# Shaping a minibinder for an ABM domain protein from Rotaria

Our target was an ABM domain-containing protein from Rotaria sp. Silwood1: MENILFAPLSFSIECVKDMSSDPNNDTVFIIGFSLPKHKIDEFPQDWFKATPYMSSCMGYKRATVYKVLDENAIFSFFNIAVWSSLDSWKQAIATEESKQAHAHQGYVDRTPFIGKQVN

We started from this 70-residue minibinder: SQAAVARMELAYAKEHDLTPAQADSIRVSIAFLEEILAGDGYFSEKERESIREAIPVYQEVLEIYDRRQQ

Predicted starting complex, target first:
Amino acid sequence: MENILFAPLSFSIECVKDMSSDPNNDTVFIIGFSLPKHKIDEFPQDWFKATPYMSSCMGYKRATVYKVLDENAIFSFFNIAVWSSLDSWKQAIATEESKQAHAHQGYVDRTPFIGKQVN
Amino acid sequence: SQAAVARMELAYAKEHDLTPAQADSIRVSIAFLEEILAGDGYFSEKERESIREAIPVYQEVLEIYDRRQQ
């Protein structure tokens, strides 16, 4: 996916603004990925190895990974995932199955953000 | 890393006044990160340590904000 995400500090502040009670029940998890440059081409296939497990979990709705085109940015990729609730996501990630599904990502430094859609 | 992001946000807060909404976003971030630390899974120990380092940095952002409200 070639969609561009440039992430100045103001973006990260604004993305967490709306996690308080909200009539939209969905919870958005944004993960920024920092990784060595020689792993950039390899990362999408390693990330998508977790999709069969995560997409089977209660509360999962969708996820989209974006490659950051600015090679100087501190993040090389972002994943934007939509779950029905924070609790459903916490339950999904706490299992041994999750640990195995994500085992191929040992070279990645993951920075989490929580968000809400602003429409 | 989370610690690196928090340090960038602190640098911004030293140069610019945050809005109340931006300060609320910092509080939300701290609460979320504390939820991650209280739970298990997904994040490596290195990532969890970066989250632990980030929380006091975000707290410093709120201290700057609070002082500027006087």

The site combined a helical stretch of the target, including W89, K90, I93 and H102, with a strand running from D109 to I114. The binder faced it with three helices and the loop between helices 2 and 3. All the structures and binding effects we'll see were computed, and none was measured. A script chose the swaps, making each variant from the current lead, the best design up to that point.

## Helix 2 and the loop beyond it

We began in helix 2, where V28K was predicted to impair binding. The valine had rested against the target's V16 and M19. Lysine found no lasting partner, and the binder's S25 lost its hydrogen bond to the backbone of target I13. A charged side chain probably suited this greasy patch poorly, and valine stayed.

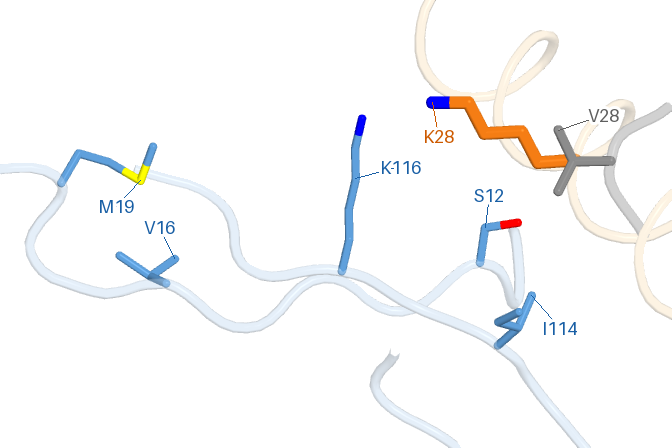
V28K is shown near target V16 and M19, with the old side chain gray, the new one orange and target residues blue. Here and below, any dashes link polar atoms that lie close in one sampled model; only those that persist from model to model count as bonds in the text.

With Y42N, in the loop, the binder was expected to bind more tightly. Tyrosine had lain against the target's I93, H102 and R110. Asparagine kept the hydrogen bond from its backbone to R110, added hydrogen bonds to S98, H102 and R110, and paired backbone to backbone with I93. The pose shifted too, bringing the binder's F32 and I36 against target W89. A compact amide apparently matched these polar partners better than a ring, and this became the current lead.

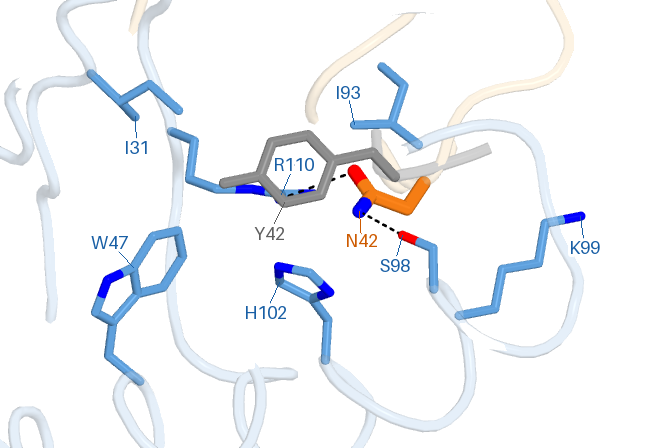
Y42N is shown among target I93, S98, K99, H102 and R110.

Back in helix 2, A21I loosened the predicted grip. Alanine had only grazed the target's E14, whereas isoleucine leaned on I13. Farther away, the binder's N42 lost a hydrogen bond to R110, which may have outweighed the new contact. We kept alanine.

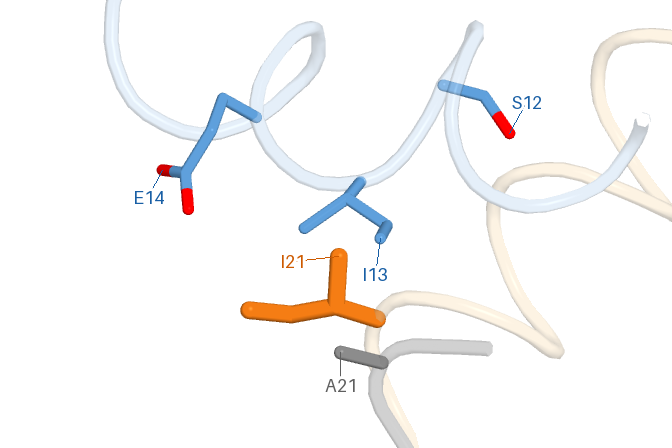
A21I is shown beside target S12, I13 and E14.

## The flanking helices and the target's strand

When V5I was introduced in helix 1, the modelled complex was weaker. Both side chains touched the target's F75 and F113, so the extra carbon reached nothing new. Meanwhile the binder lost hydrogen bonds from Q2 to T111 and from N42 to I93 and R110. Perhaps the larger branched residue nudged the binder out of position.

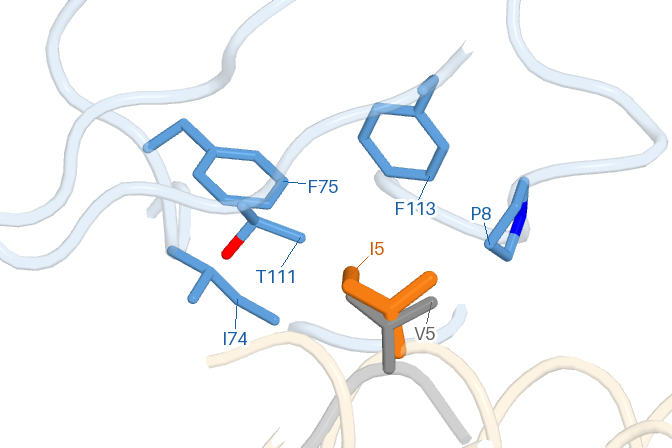
V5I is shown with target I74, F75 and F113.

Swapped into helix 3 of the current lead, E47I impaired predicted binding. Glutamate had formed a salt bridge with the target's R110 and a hydrogen bond to its backbone. Isoleucine still touched R110 but could make neither bond. Those bonds seemed worth more than relief from the like charge of nearby target D109.

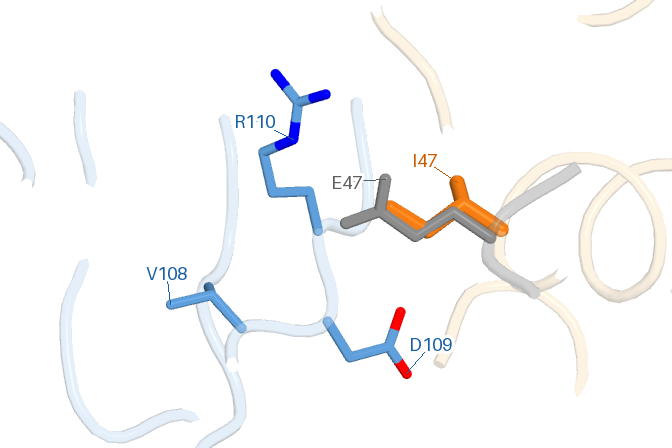
E47I is shown against target V108, D109 and R110.

With S29A/E47G, the binder was expected to bind far less tightly. No reliable arrangement of the complex emerged, so there were no new contacts to read. The binder's S29, in helix 2, had lacked a regular partner, while E47 had held target R110. Glycine removed that side chain and can also destabilize a helix, making it the likelier culprit, though the swaps came together.

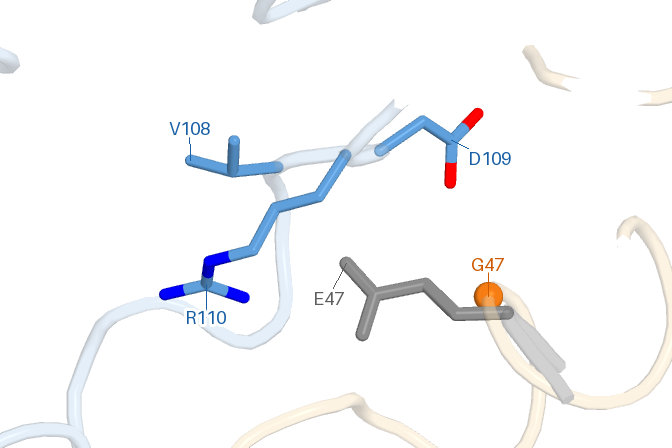
E47G is shown beside target V108, D109 and R110.

The next swap, F32I in helix 2, greatly loosened the predicted grip. Phenylalanine had nestled among the target's F29, L86, W89, P112, F113 and I114, bridging helix and strand. With isoleucine, the binder's placement became uncertain. Being hydrophobic was evidently not enough, and this pocket probably needed the breadth of a flat ring.

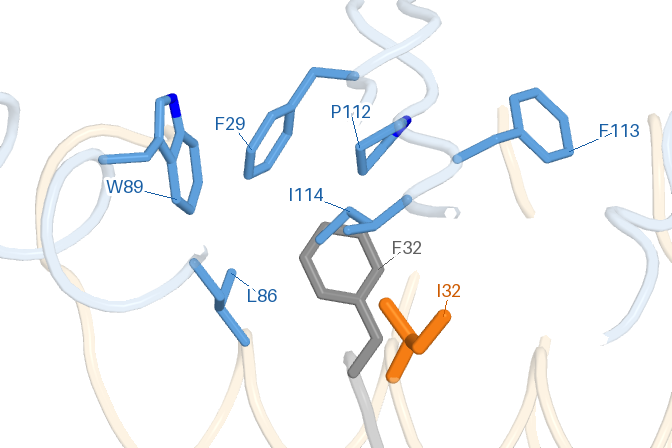
F32I is shown among target F29, L86, W89, P112, F113 and I114.

When V5Y was introduced in helix 1, the computed complex was tighter. Tyrosine kept valine's contacts with the target's F75 and F113 and extended to I74, which the binder's M8 now met as well. The ring seemed to cover this hydrophobic patch in a way that neither valine nor isoleucine could. We carried Y5 forward.

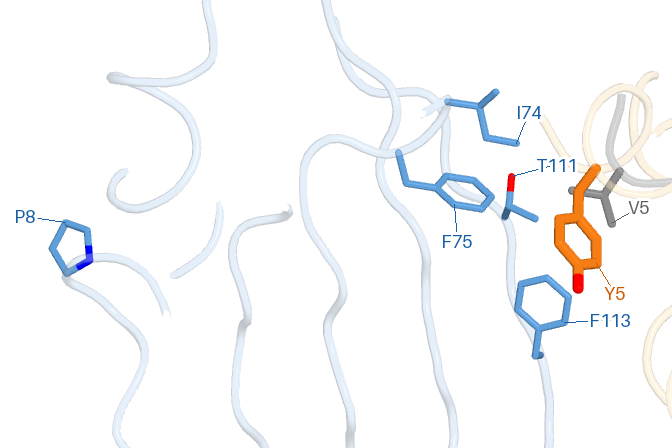
V5Y is shown with target I74, F75 and F113.

## Around target W89, H102 and R110

Returning to the loop, N42T was predicted to impair binding severely. Threonine still hydrogen-bonded to the target's S98 and the backbone of I93, and its own backbone still held R110. But asparagine's side-chain bonds to H102 and R110 were gone. A short hydroxyl probably could not span the partners that the amide had linked.

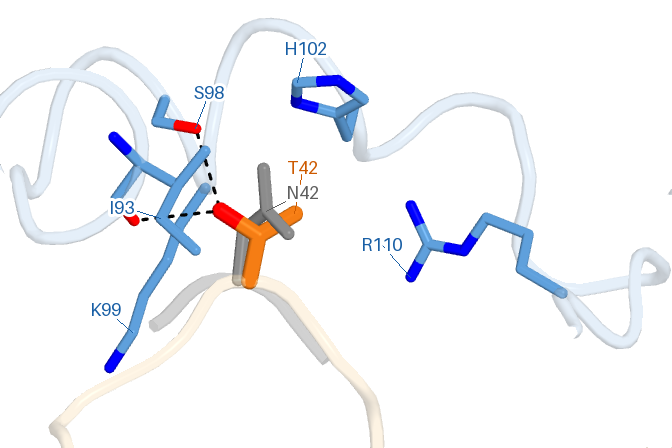
N42T is shown among target I93, S98, H102 and R110.

With I36L/N42F, binding was expected to be less tight. In helix 2, leucine touched the target's W89 and P112 as isoleucine had, although the binder's F32 lost W89. In the loop, phenylalanine reached a broad surface including target I31, W47 and W89, but kept only the backbone hydrogen bond to R110. That fitted a preference for polar bonds at 42, without clearing leucine of blame.

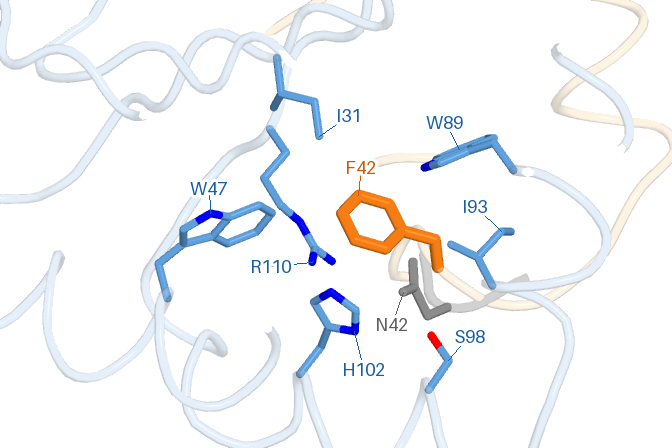
N42F is shown with target I31, W47, W89, I93, H102 and R110.

The binder was next altered by E47Q in helix 3, and its modelled grip became much looser. The complex could no longer be placed with any certainty. Glutamine has nearly the shape of glutamate but no charge, which pointed to the salt bridge with target R110. The contacts did not explain why it fared so badly when isoleucine had at least stayed in place.

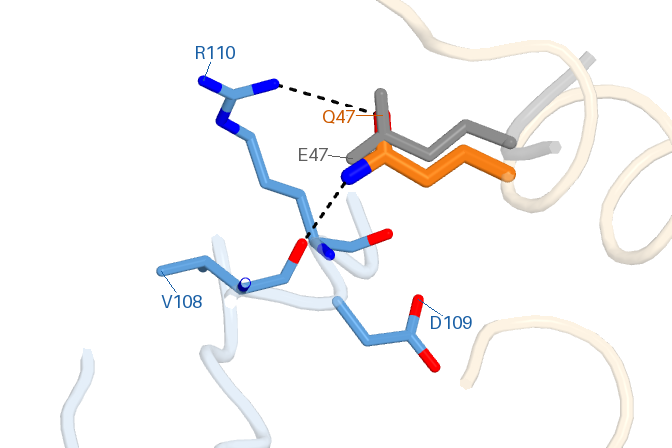
E47Q is shown beside target V108, D109 and R110.

When L33F was introduced in helix 2, the predicted complex was far weaker. Leucine had only brushed the target's P112, and the variant gave no trustworthy structure of the pair. The bulkier ring may have crowded the interface or the binder's own core, but the contacts could not tell us.

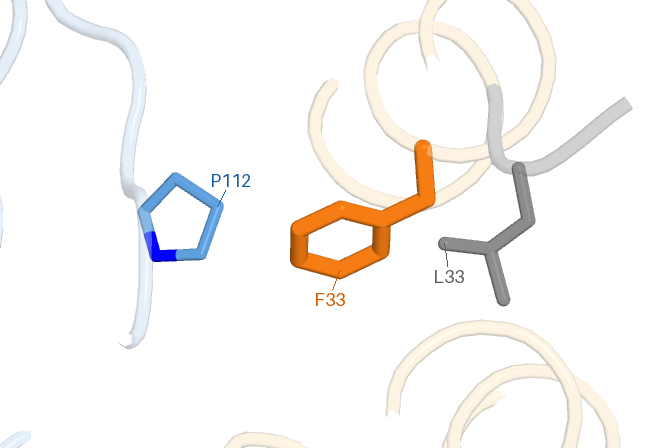
L33F is shown near target P112.

## The loop and its neighbouring helices

Swapped into the current lead, D40E/I51M boosted predicted binding. In the loop, aspartate had skimmed the target's I93, A94 and K99, and glutamate skimmed only A94. In helix 3, methionine reached target P112, where isoleucine had made no consistent contact. That longer, flexible side chain offered a plausible explanation, but neither swap was tested alone. Both went forward.

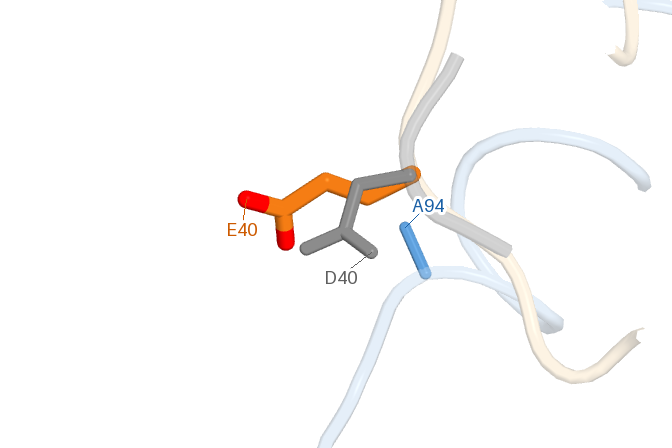
D40E is shown near target A94, with the old binder laid onto the new pose.

With E35A/N42Y, the binder was expected to bind less tightly. Alanine in helix 2 gave up the salt bridge to the target's K90. Tyrosine in the loop lost asparagine's bonds to S98, H102 and R110 and its backbone pairing with I93, keeping just the backbone bond to R110. The pose shifted, and a new salt bridge from binder E40 to target K99 apparently fell short of compensating. The result agreed with the earlier preference for asparagine, but left the value of E35 unresolved.

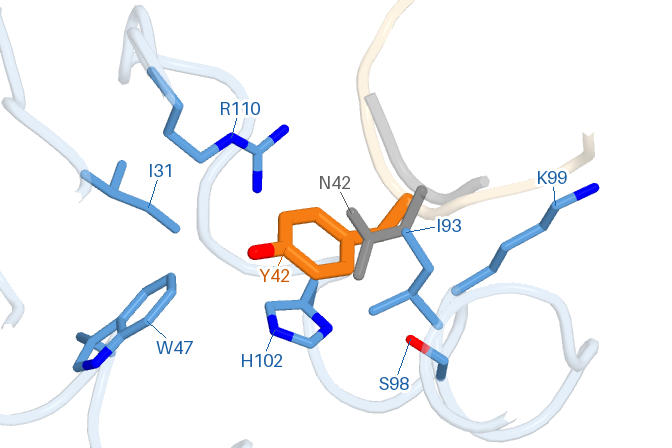
N42Y is shown among target I93, S98, K99, H102 and R110.

Then came Y12Q/G41T, which tightened the predicted grip. Position 12, in helix 1, made no sustained target contact before or after. In the loop, threonine settled against the target's I93, which glycine had scarcely reached. The binder's E40 gained a salt bridge to K99, and N42 sat closer against H102 while losing its bond to S98. A better seated loop was the likely reason, though we could not separate the swaps. The pair joined the current lead.

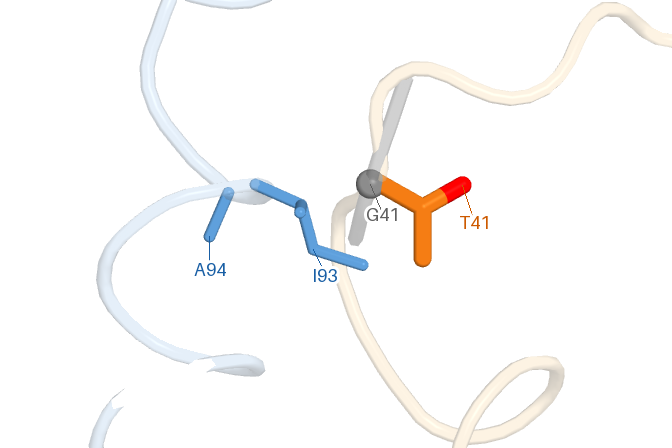
G41T is shown beside target I93 and A94.

When N42P was introduced in that loop, the modelled complex was much weaker. Proline still touched the target's I93 and H102 and kept the backbone bond to R110. With neither a backbone NH nor a polar side chain, however, it lost the other hydrogen bonds to I93, H102 and R110. Next door, the binder's F43 came away from W89, suggesting that the rigid ring also distorted the loop.

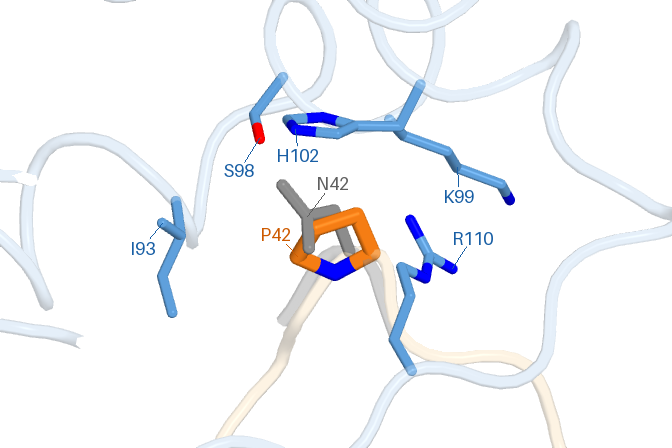
N42P is shown among target I93, S98, K99, H102 and R110.

Together, E9D/I36V were predicted to impair binding. Position 9, in helix 1, had no stable target partner with either acid. In helix 2, valine retained the target's W89 but no longer reached P112. Losing that hydrophobic contact may have been the cost, although aspartate is also a poorer helix former than glutamate.

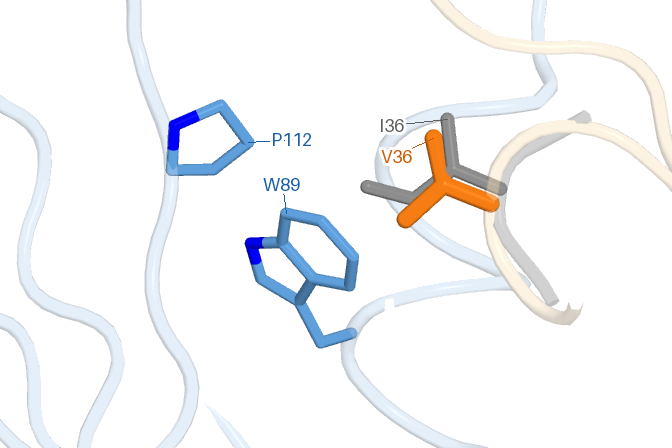
I36V is shown with target W89 and P112.

With F32Y/E47M, the binder was expected to bind far less tightly, and its pose shifted. Tyrosine in helix 2 kept the target's P112 and I114 but lost F29, L86, W89 and F113, perhaps because its hydroxyl was hard to bury. Methionine in helix 3 lay along D109 and R110 without glutamate's salt bridge or hydrogen bond. Both positions had proved sensitive alone, so either swap could have done the damage.

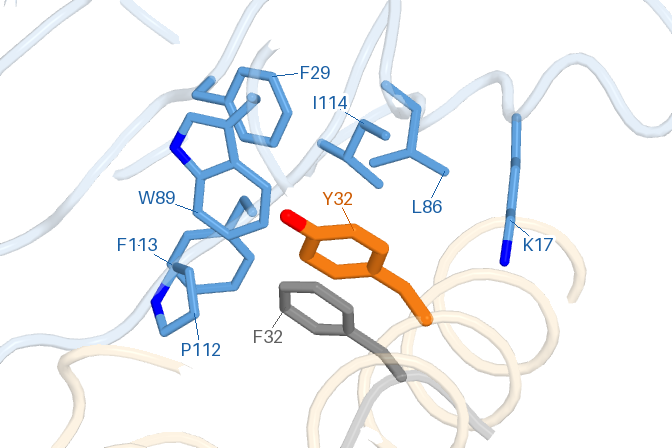
F32Y is shown among target F29, L86, W89, P112, F113 and I114.

In the loop, T41E loosened the computed grip. Glutamate kept threonine's contact with the target's I93 and also touched K90, but formed no salt bridge there. The neighbouring binder residue, E40, lost both A94 and its salt bridge to K99, and N42 lay less snugly against I93. Adjacent acids may have unsettled the loop, and threonine stayed.

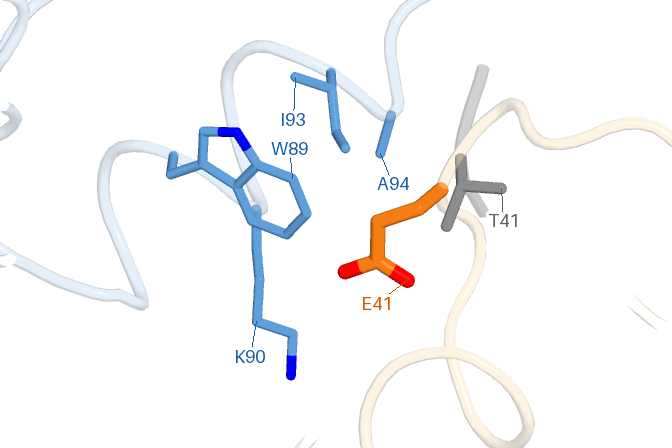
T41E is shown with target W89, K90, I93 and A94.

## The whole interface

The best design overall was the Y12Q/G41T variant, carrying V5Y/Y12Q/D40E/G41T/Y42N/I51M relative to the start. It was predicted to bind far better than the starting design, and its interface was modelled with confidence.

Its sequence was: SQAAYARMELAQAKEHDLTPAQADSIRVSIAFLEEILAGETNFSEKERESMREAIPVYQEVLEIYDRRQQ

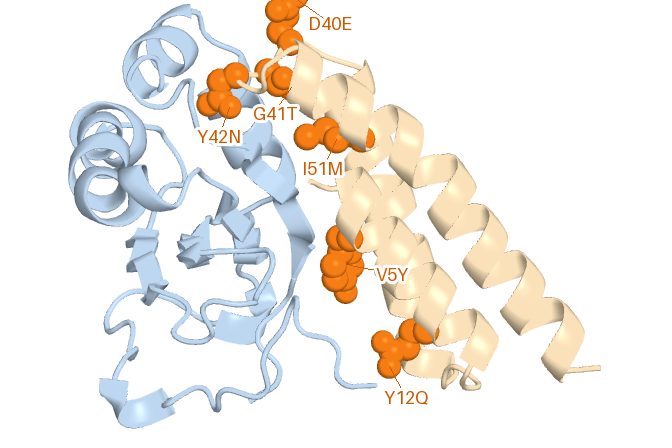
The final complex is shown with the target pale blue, the binder pale orange and side chains that differ from the start as orange spheres.

So what did this target want? The predictions favored a hydrophobic centre, with the binder's F32 filling the pocket between target W89 and the P112 to I114 strand, and I36 and F43 each spanning W89 and P112. They also favored an aromatic ring at binder position 5, against target F75 and F113.

Beside that centre, the predictions favored specific polar partners: asparagine at 42 to link target I93, H102 and R110, and negatively charged glutamate at 47 to hold R110. With less certainty, because they arrived in paired swaps, they favored the binder's E40 near target K99, T41 against I93 and M51 against P112. The salt bridge from binder E35 to target K90 persisted, but was never tested alone.

The things to avoid, by these predictions, were an uncharged residue at binder position 47, a ring or threonine at 42, and the loss of phenylalanine at 32. Lysine at 28, glutamate at 41 and extra bulk at 21 or 33 also lowered predicted binding. A new contact seemed to help only when the central pocket and the polar links to R110 stayed intact.